Our target was dynein axonemal light chain 1 from Haptophyta, or possibly one domain of it: MTSCKEAIKDIEIDGKVAAEMEEVRLCPISNMKPLIVKMDNALSTLKKCRQLRMSSNAIAKIEGLAGCDSLVILSLARNNLKKIEGLNEISDSLEQLWLSYNQIGSFAGIEKLTNLQVLYASNNKIDKWPEVERLQGLPKLRELNLVNNPLYQKHDAEGNWRIEVIKRLEKLKNLDGSLIDDEERERAKAD

We began with this minibinder of 85 residues: MTRRERAATELRVLYDLFFKNDPKVPESFLDEVIKRLKALKSDKNLMVKLKKIVEDVAKEMKLDSKDINKALFGDDELVEILREN

This is the structural model for those sequences.
């Protein structure tokens, strides 16, 4: 395993200074590289970072983001997350949160991300409609991916997944990578 | 740079992350997937087309597609490239 401090130093090659970078990728580049397991305070140095990618690590808890005041896109896809937490300090700037392939069973805490526009959360543990209904509190949410969550698997098998989501999230424009069309919106209203 | 070209670049990154030196998923699998991706005539329905290409190539090479799909389509960077907008 590696620390955030060590991972940040590893990307400062050829005179690059991580604190000046707008796009920072702290992902392993091969299956031989050590994984980040903890988001530590070294992340606070990334004051100009607009896009932080920490996918494909072994992170179990969202933390250490105080000071990342410019952050617009955060990827924590393919980690070991179970909760949405530790995002309050970036809630004013964050527009996209990428969480696919974690173990998240509840969107509790998501409501604080008032500028969130995009939520990718495929292959998580969302299994109940009230969790989707929490997303109604996000005034700017336009894009959602929930493919291969237990809730998706049940309703896709029944043939009603998209309509049931559209009924609950009327402002959504893109679901699971596909634009929501007028026919689907009319069907959702008739139900 | 077309979305197919961006997708091909990201597929190489993901392959190296999960399958570099893995005899169960040879590099020839990736080469064939990228070849078919670049042969597409447009970027329309790119997610559906790429998923089909991956499944077809895996079947032709007698590979288990579950781990391949998790590795390739579990990274939201690729999803962002492939989504309709």
């Amino acid at each position: 395993m590696t620390s955030c401090k060590e991972a940040i130093k590893d990307i400062e090659i050829d005179g690059k200074v991580a604190a000046e970078m707008e796009e920072v990728r702290l992902c392993p580049i091969s299956n031989m590289k050590p994984l980040i397991v903890k988001m530590d305070n070294a992340l606070s140095t990334l004051k100009k970072c607009r896009q932080l990618r920490m996918s494909s690590n072994a992170i179990a808890k969202i933390e250490g983001l105080a000071g990342c005041d410019s952050l617009v896109i955060l990827s924590l896809a393919r980690n070991n997350l179970k909760k949405i937490e530790g995002l309050n300090e970036i809630s004013d700037s964050l527009e996209q949160l990428w969480l696919s392939y974690n173990q998240i069973g509840s969107f509790a805490g998501i409501e604080k991300l008032t500028n969130l526009q995009v939520l990718y959360a495929s292959n998580n543990k969302i299994d109940k409609w009230p969790e989707v209904e929490r997303l109604q509190g996000l005034p700017k949410l336009r894009e959602l991916n929930l493919v291969n969550n237990p809730l998706y698997q049940k309703h896709d098998a029944e043939g009603n997944w998209r309509i049931e989501v559209i009924k609950r999230l009327e402002k959504l424009k893109n679901l699971d990578g596909s634009l929501i069309d007028d026919e689907e919106r009319e069907r959702a209203k008739a139900d | 740079m077309t979305r197919r070209e961006r997708a091909a670049t990201e597929l190489r990154v993901l392959y190296d992350l999960f399958f570099k030196n893995d005899p169960k998923v040879p590099e020839s699998f990736l080469d064939e997937v990228i070849k078919r991706l670049k042969a597409l005539k447009s970027d329309k329905n790119l997610m559906v087309k790429l998923k089909k290409i991956v499944e077809d190539v895996a079947k032709e090479m007698k590979l288990d597609s579950k781990d391949i799909n998790k590795a390739l389509f579990g990274d939201d960077e690729l999803v962002e490239i492939l989504r309709e907008n």

The site spanned the target's strands and neighboring loops. The strands offered aromatic Trp98 and Tyr120 and charged Arg53 and Glu143, while the loops supplied Arg78, Ser100, Tyr101 and the stretches around Pro28 and Gly177.

The binder met those loops with Leu17 and Phe18 from helix 1, Lys70 from helix 4 and Glu84 from its tail. Its Asp76, Val79 and Glu80 covered the aromatic pair, and its Glu77 and Arg83 formed salt bridges with the target's Arg53 and Glu143, respectively. Every structure and binding effect here was computed, and none was measured.

## Candidate 1

L17F and F18Q, side by side in helix 1, gave a predicted loss. Leu17 had rested against the target's Pro28 and Ser30 and shared a backbone hydrogen bond with Asn31, while Phe18 lay against target Arg78. The candidate could not be placed reliably, and neither mutation could be singled out.

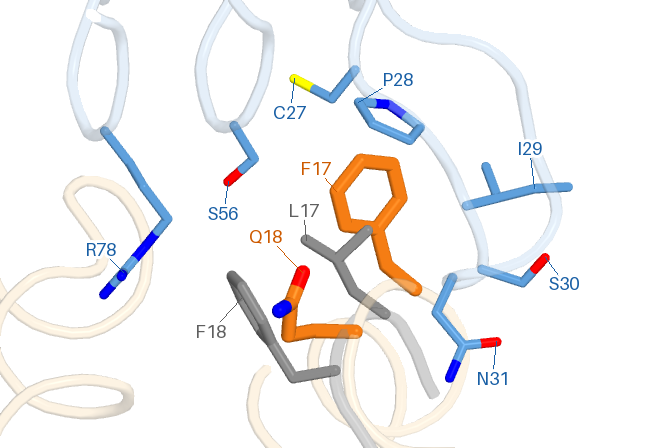
L17F and F18Q overlaid on the earlier pose near target Pro28, Asn31 and Arg78, with old side chains gray, new ones orange and target residues blue. Only one of the repeated predictions is pictured each time, with dashes for its possible hydrogen bonds; the discussion ignores those that don't recur across predictions.

## Candidate 2

A71I in helix 4 and E84V in the tail brought a large predicted loss. Ala71 had only grazed target Arg78, and Glu84 had bonded through its backbone to target Asn174 and Gly177. Valine retains those backbone groups, so with no dependable pose, the cause stayed unclear.

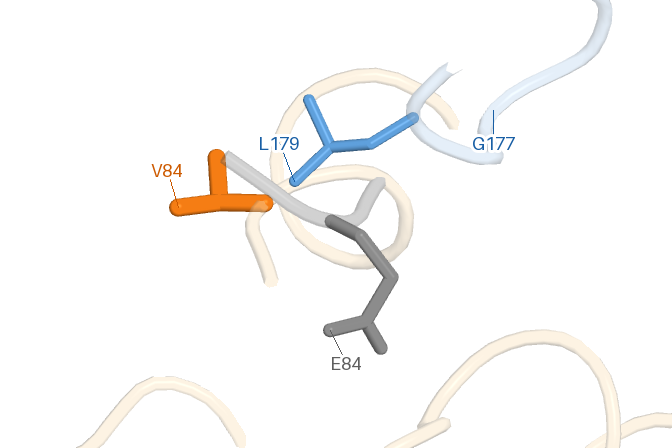
E84V overlaid on the earlier pose, beside target Gly177 and Leu179.

## Candidate 3

For R83S and E84S, both in the tail, the predicted effect was negative. Ser83 gave up arginine's salt bridge to target Glu143, and Ser84 held no lasting contact. The short, neutral side chains probably left the tail poorly anchored.

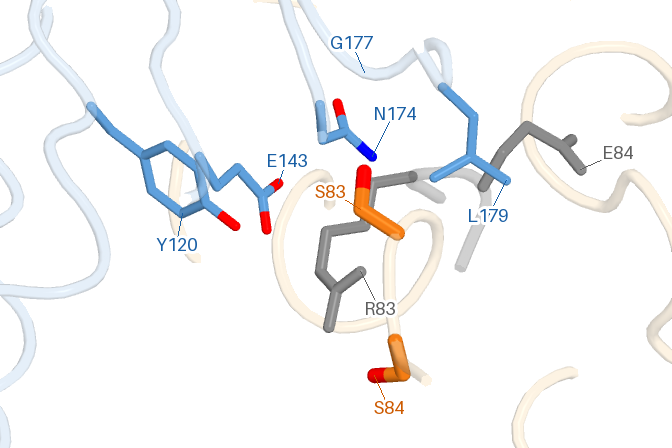
R83S and E84S near target Glu143, Asn174 and Gly177.

## Candidate 4

Pairing L17E with E84S produced a large predicted loss. No convincing pose emerged to replace Leu17's contacts around target Pro28 or Glu84's around target Gly177. A negative charge may have suited position 17 poorly, but that mutation was never tested alone.

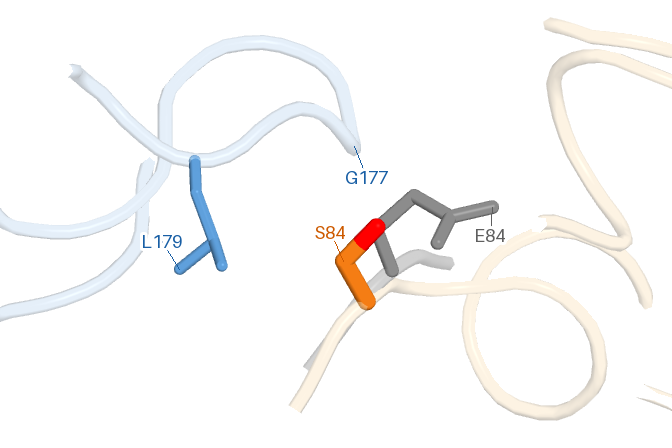
E84S beside target Gly177 and Leu179.

## Candidate 5

F18I alone had a strongly negative predicted effect, leaving the binder's placement uncertain. Why might one hydrophobic residue fail to replace another? A flat ring can lie along an arginine, and branched isoleucine presumably could not reproduce Phe18's fit against target Arg78.

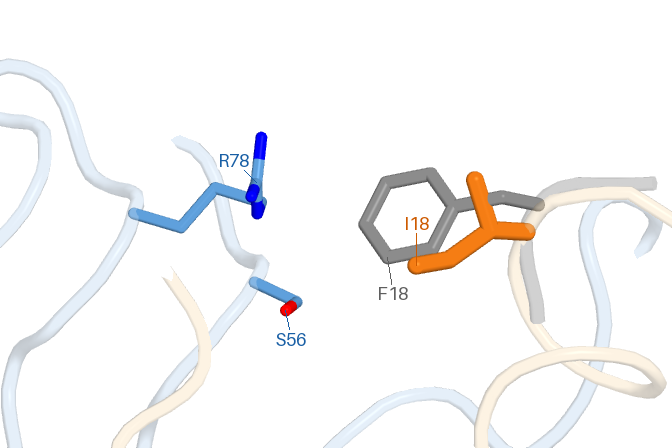
F18I overlaid on the earlier pose, near target Ser56 and Arg78.

## Candidate 6

F18D with E84L led to a large predicted loss and no trustworthy pose. You might expect aspartate to attract target Arg78, but it also removed the ring that had rested there. Replacing Glu84, beside target Gly177, may have contributed too.

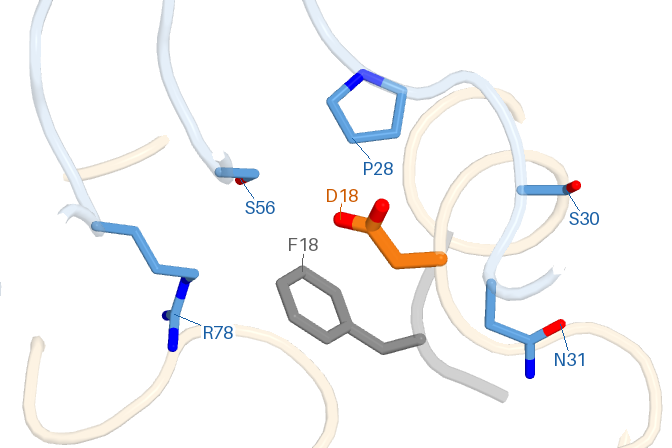
F18D overlaid on the earlier pose, near target Asn31, Ser56 and Arg78.

## Candidate 7

M47Q, in helix 3, gave a predicted gain. Methionine had made no lasting contact, whereas glutamine hydrogen-bonded to the backbone of target Asp176. Binder Glu84 added a bond to the backbone of target Leu179, although Leu17 came off target Pro28. An amide of similar length apparently put an idle position to work. This became the best design so far, and M47Q was carried forward.

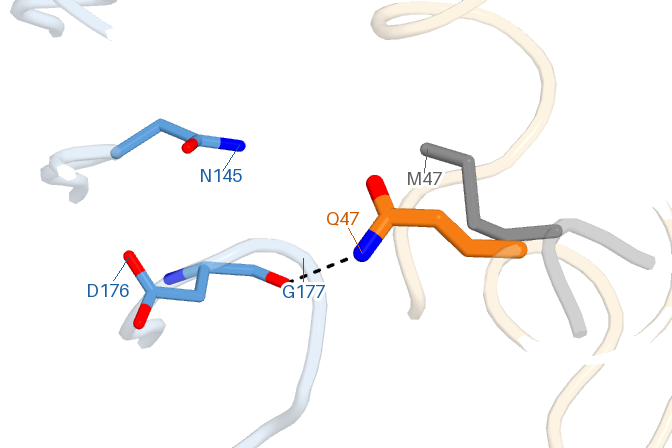
M47Q near target Asn145, Asp176 and Gly177.

## Candidate 8

Adding F18Y resulted in a predicted loss. Tyrosine still leaned on target Arg78 and added hydrogen bonds to it and Ser56, but Phe18's backbone bond to target Asn31 disappeared. The new bonds may not have repaid that, or the cost of taking the hydroxyl out of water.

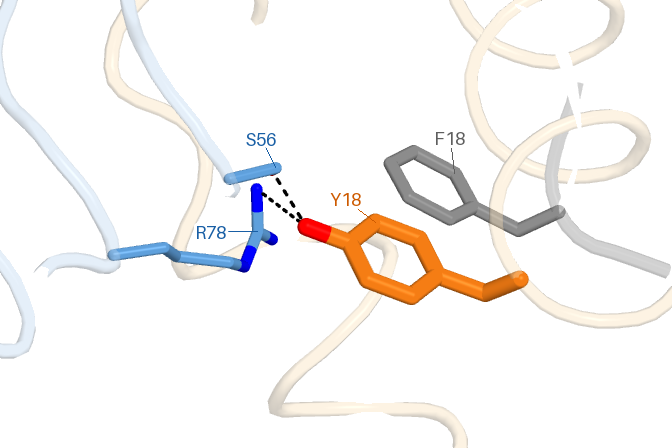
F18Y beside target Ser56 and Arg78.

## Candidate 9

With G74E, in helix 4, the predicted effect was strongly negative. Glycine had merely brushed the target, while glutamate hydrogen-bonded to its Tyr101, Asn123 and Asn148. However, the binder shifted, and its Lys70 lost hold of target Arg78. Accommodating glutamate seemingly cost more than it returned.

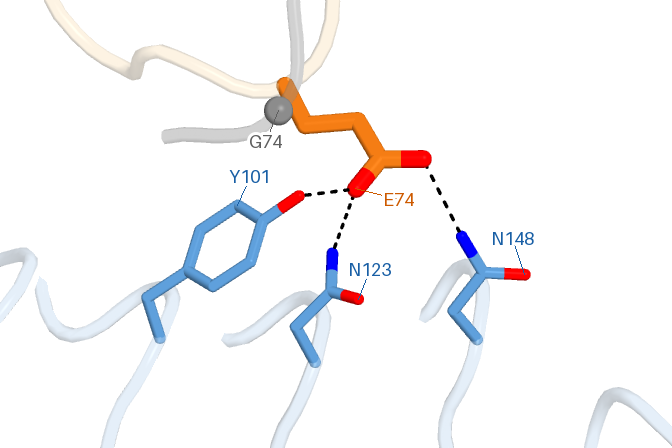
G74E near target Tyr101, Asn123 and Asn148, with the old binder overlaid on the new pose.

## Candidate 10

D22L and G74H together left predicted binding about unchanged, and neither was kept. Loop position 22 had no steady partner before or after. His74 reached the target's Ser122, Asn145, Val147 and Asp176 in a different pose, so a bulky replacement for glycine was tolerated here, though with the interface rearranged.

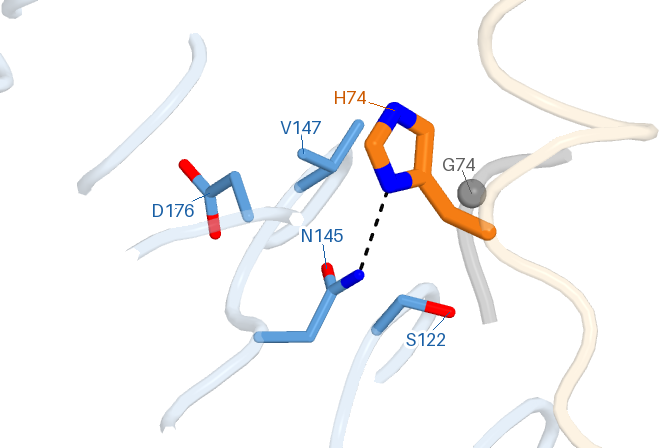
G74H near target Ser122, Asn145, Val147 and Asp176, with the old binder overlaid on the new pose.

## Candidate 11

A large predicted loss followed V79M in helix 5. Valine had sat against target Tyr120, and with methionine no reliable complex emerged. The longer side chain may have crowded a spot suited to something compact.

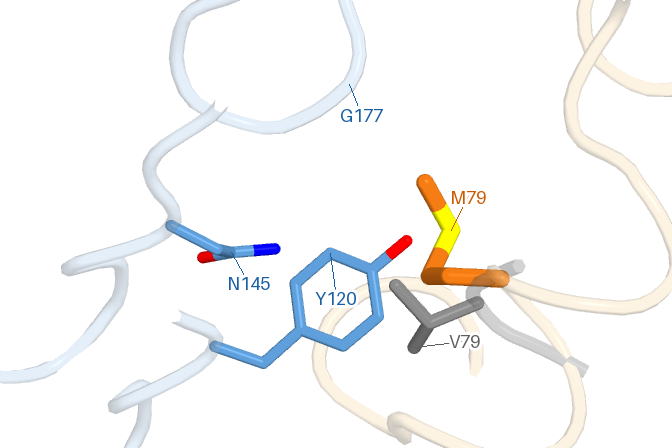
V79M near target Tyr120, Asn145 and Gly177.

## Candidate 12

D76W, in the loop before helix 5, had a strongly negative predicted effect. Aspartate had nestled against the target's Trp98 and Tyr120 while hydrogen-bonding to both the backbone and side chain of Ser100. Tryptophan yielded no credible pose, probably being too bulky and unable to replace those bonds.

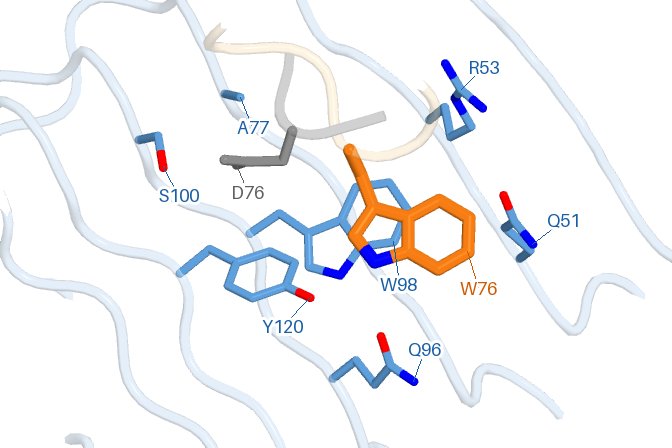
D76W near target Trp98, Ser100 and Tyr120.

## Candidate 13

K70R, in helix 4, came out as a predicted loss. Arginine preserved lysine's backbone bond to target Arg78 and its packing against Arg78 and Tyr101. Its positive charge sat close to that of Arg78, though, making repulsion a plausible explanation.

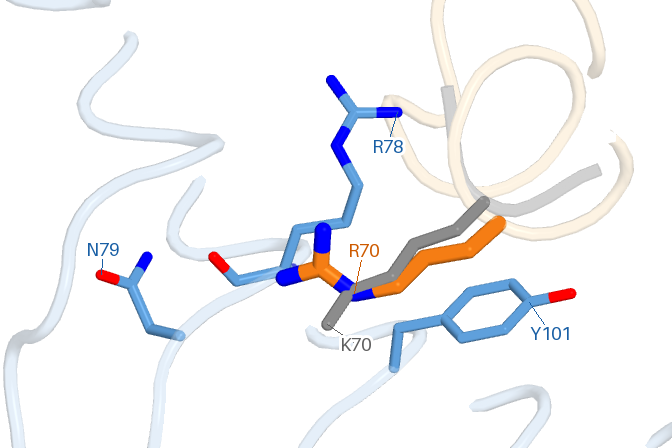
K70R beside target Arg78, Asn79 and Tyr101.

## Candidate 14

L17K in helix 1 and K51R in helix 3 delivered a predicted gain. Where Leu17 had touched target Ile29, lysine hydrogen-bonded to the backbone of target Pro28. Arg51 settled against target Val147, where Lys51 had lacked a steady partner.

The pose shifted, adding bonds to the target's Asn145, Tyr101 and Arg78, while binder Phe18 left target Arg78 and binder Asp76 lost its bonds to target Ser100. Neither mutation could claim the credit alone, and both joined M47Q in the best design so far.

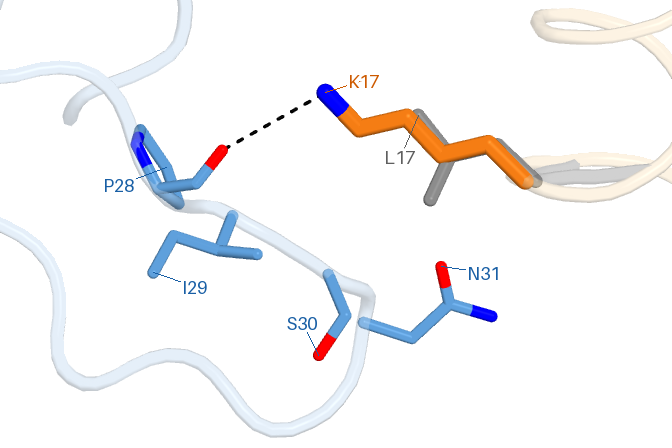
L17K beside target Pro28 through Asn31, with the old binder overlaid on the new pose.

## Candidate 15

The predicted effect of K70W was negative. Lysine had engaged the target's Arg78 and Tyr101, but in a different pose tryptophan met its Val147, Asn148, Tyr152 and Gln153. That patch was apparently a poorer anchor.

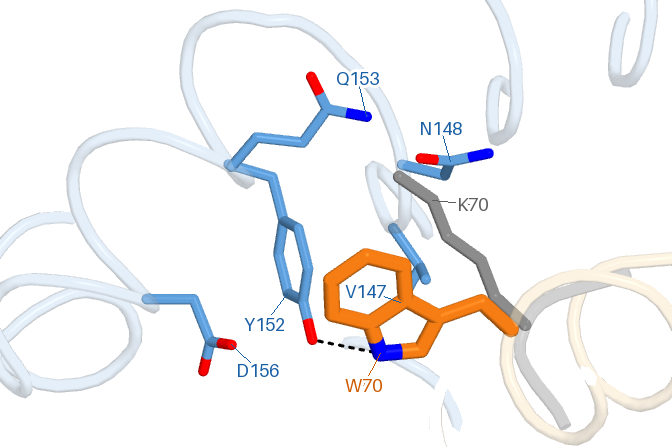
K70W near target Val147, Asn148, Tyr152 and Gln153, with the old binder overlaid on the new pose.

## Candidate 16

N69S, in helix 4, produced a predicted gain and was kept. Both residues bonded through their backbone to target Tyr101, so the benefit was probably indirect. Binder Phe18 returned to target Arg78, Gln47 regained the backbone of target Asp176, and Arg51 bonded to target Ser122. Some contacts went, including binder Asp75's salt bridge with target Arg78, but the smaller serine may have let the interface settle better overall.

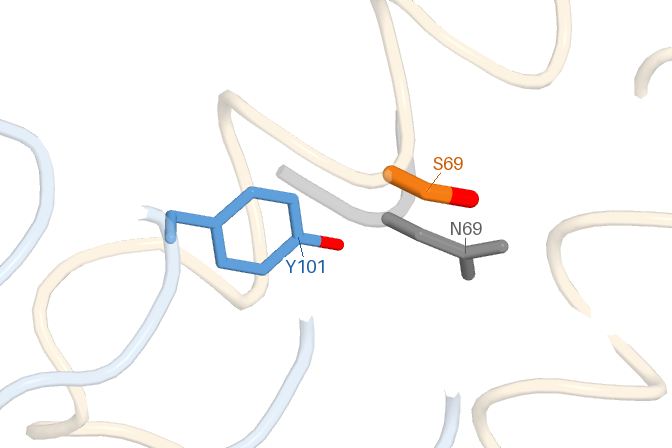
N69S beside target Tyr101.

## Candidate 17

D76N, combined with E80L in helix 5, gave a large predicted loss. Asp76 had hydrogen-bonded to target Ser100 and Glu80 to target Tyr120, with both touching target Trp98. Without the two carboxylates the binder found no dependable placement, suggesting that this aromatic patch also needed polar partners, although the mutations' separate shares were unknown.

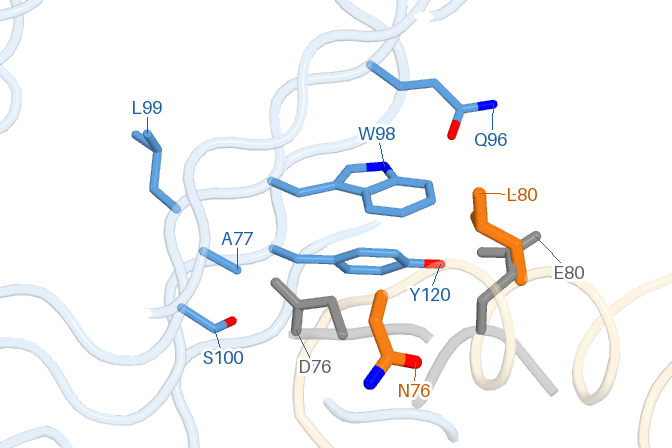
D76N and E80L near target Trp98, Ser100 and Tyr120.

## What the target wanted

The best design overall was candidate 16, whose M47Q, L17K, K51R and N69S amounted to a large predicted gain over the start, with a confidently modelled interface.

Its sequence was: MTRRERAATELRVLYDKFFKNDPKVPESFLDEVIKRLKALKSDKNLQVKLRKIVEDVAKEMKLDSKDISKALFGDDELVEILREN

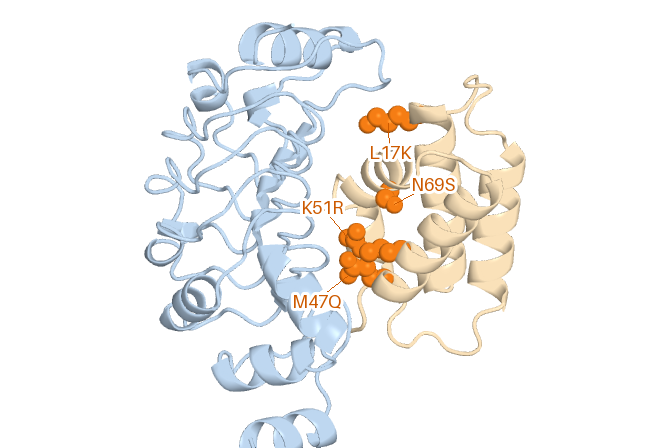
The whole final complex, with the target pale blue, the binder pale orange and side chains that differ from the start as orange spheres.

The predictions favored a binder that met the target's Trp98, Ser100 and Tyr120 with aspartate at 76, compact valine at 79 and glutamate at 80. Around target Arg78 and Tyr101, they favored phenylalanine at 18, small serine at 69 and lysine at 70, and nothing tried beat glycine at 74. Long hydrogen-bond donors extended the interface: glutamine at 47 toward target Asn145 and Asp176 and, tested only together, lysine at 17 toward target Pro28 and arginine at 51 toward target Ser122 and Asn123. Binder Glu77 paired with target Arg25 and Arg53, Arg83 paired with target Glu143, and Glu84 held the target's loop around Gly177.

The predictions argued against replacing the ring at 18 or giving it a hydroxyl, enlarging 70, 76 or 79, placing glutamate at 74, removing both acids at 76 and 80, or trimming both 83 and 84 to serine. New hydrogen bonds alone did not ensure a predicted gain, so each had to be weighed against what the rest of the interface gave up.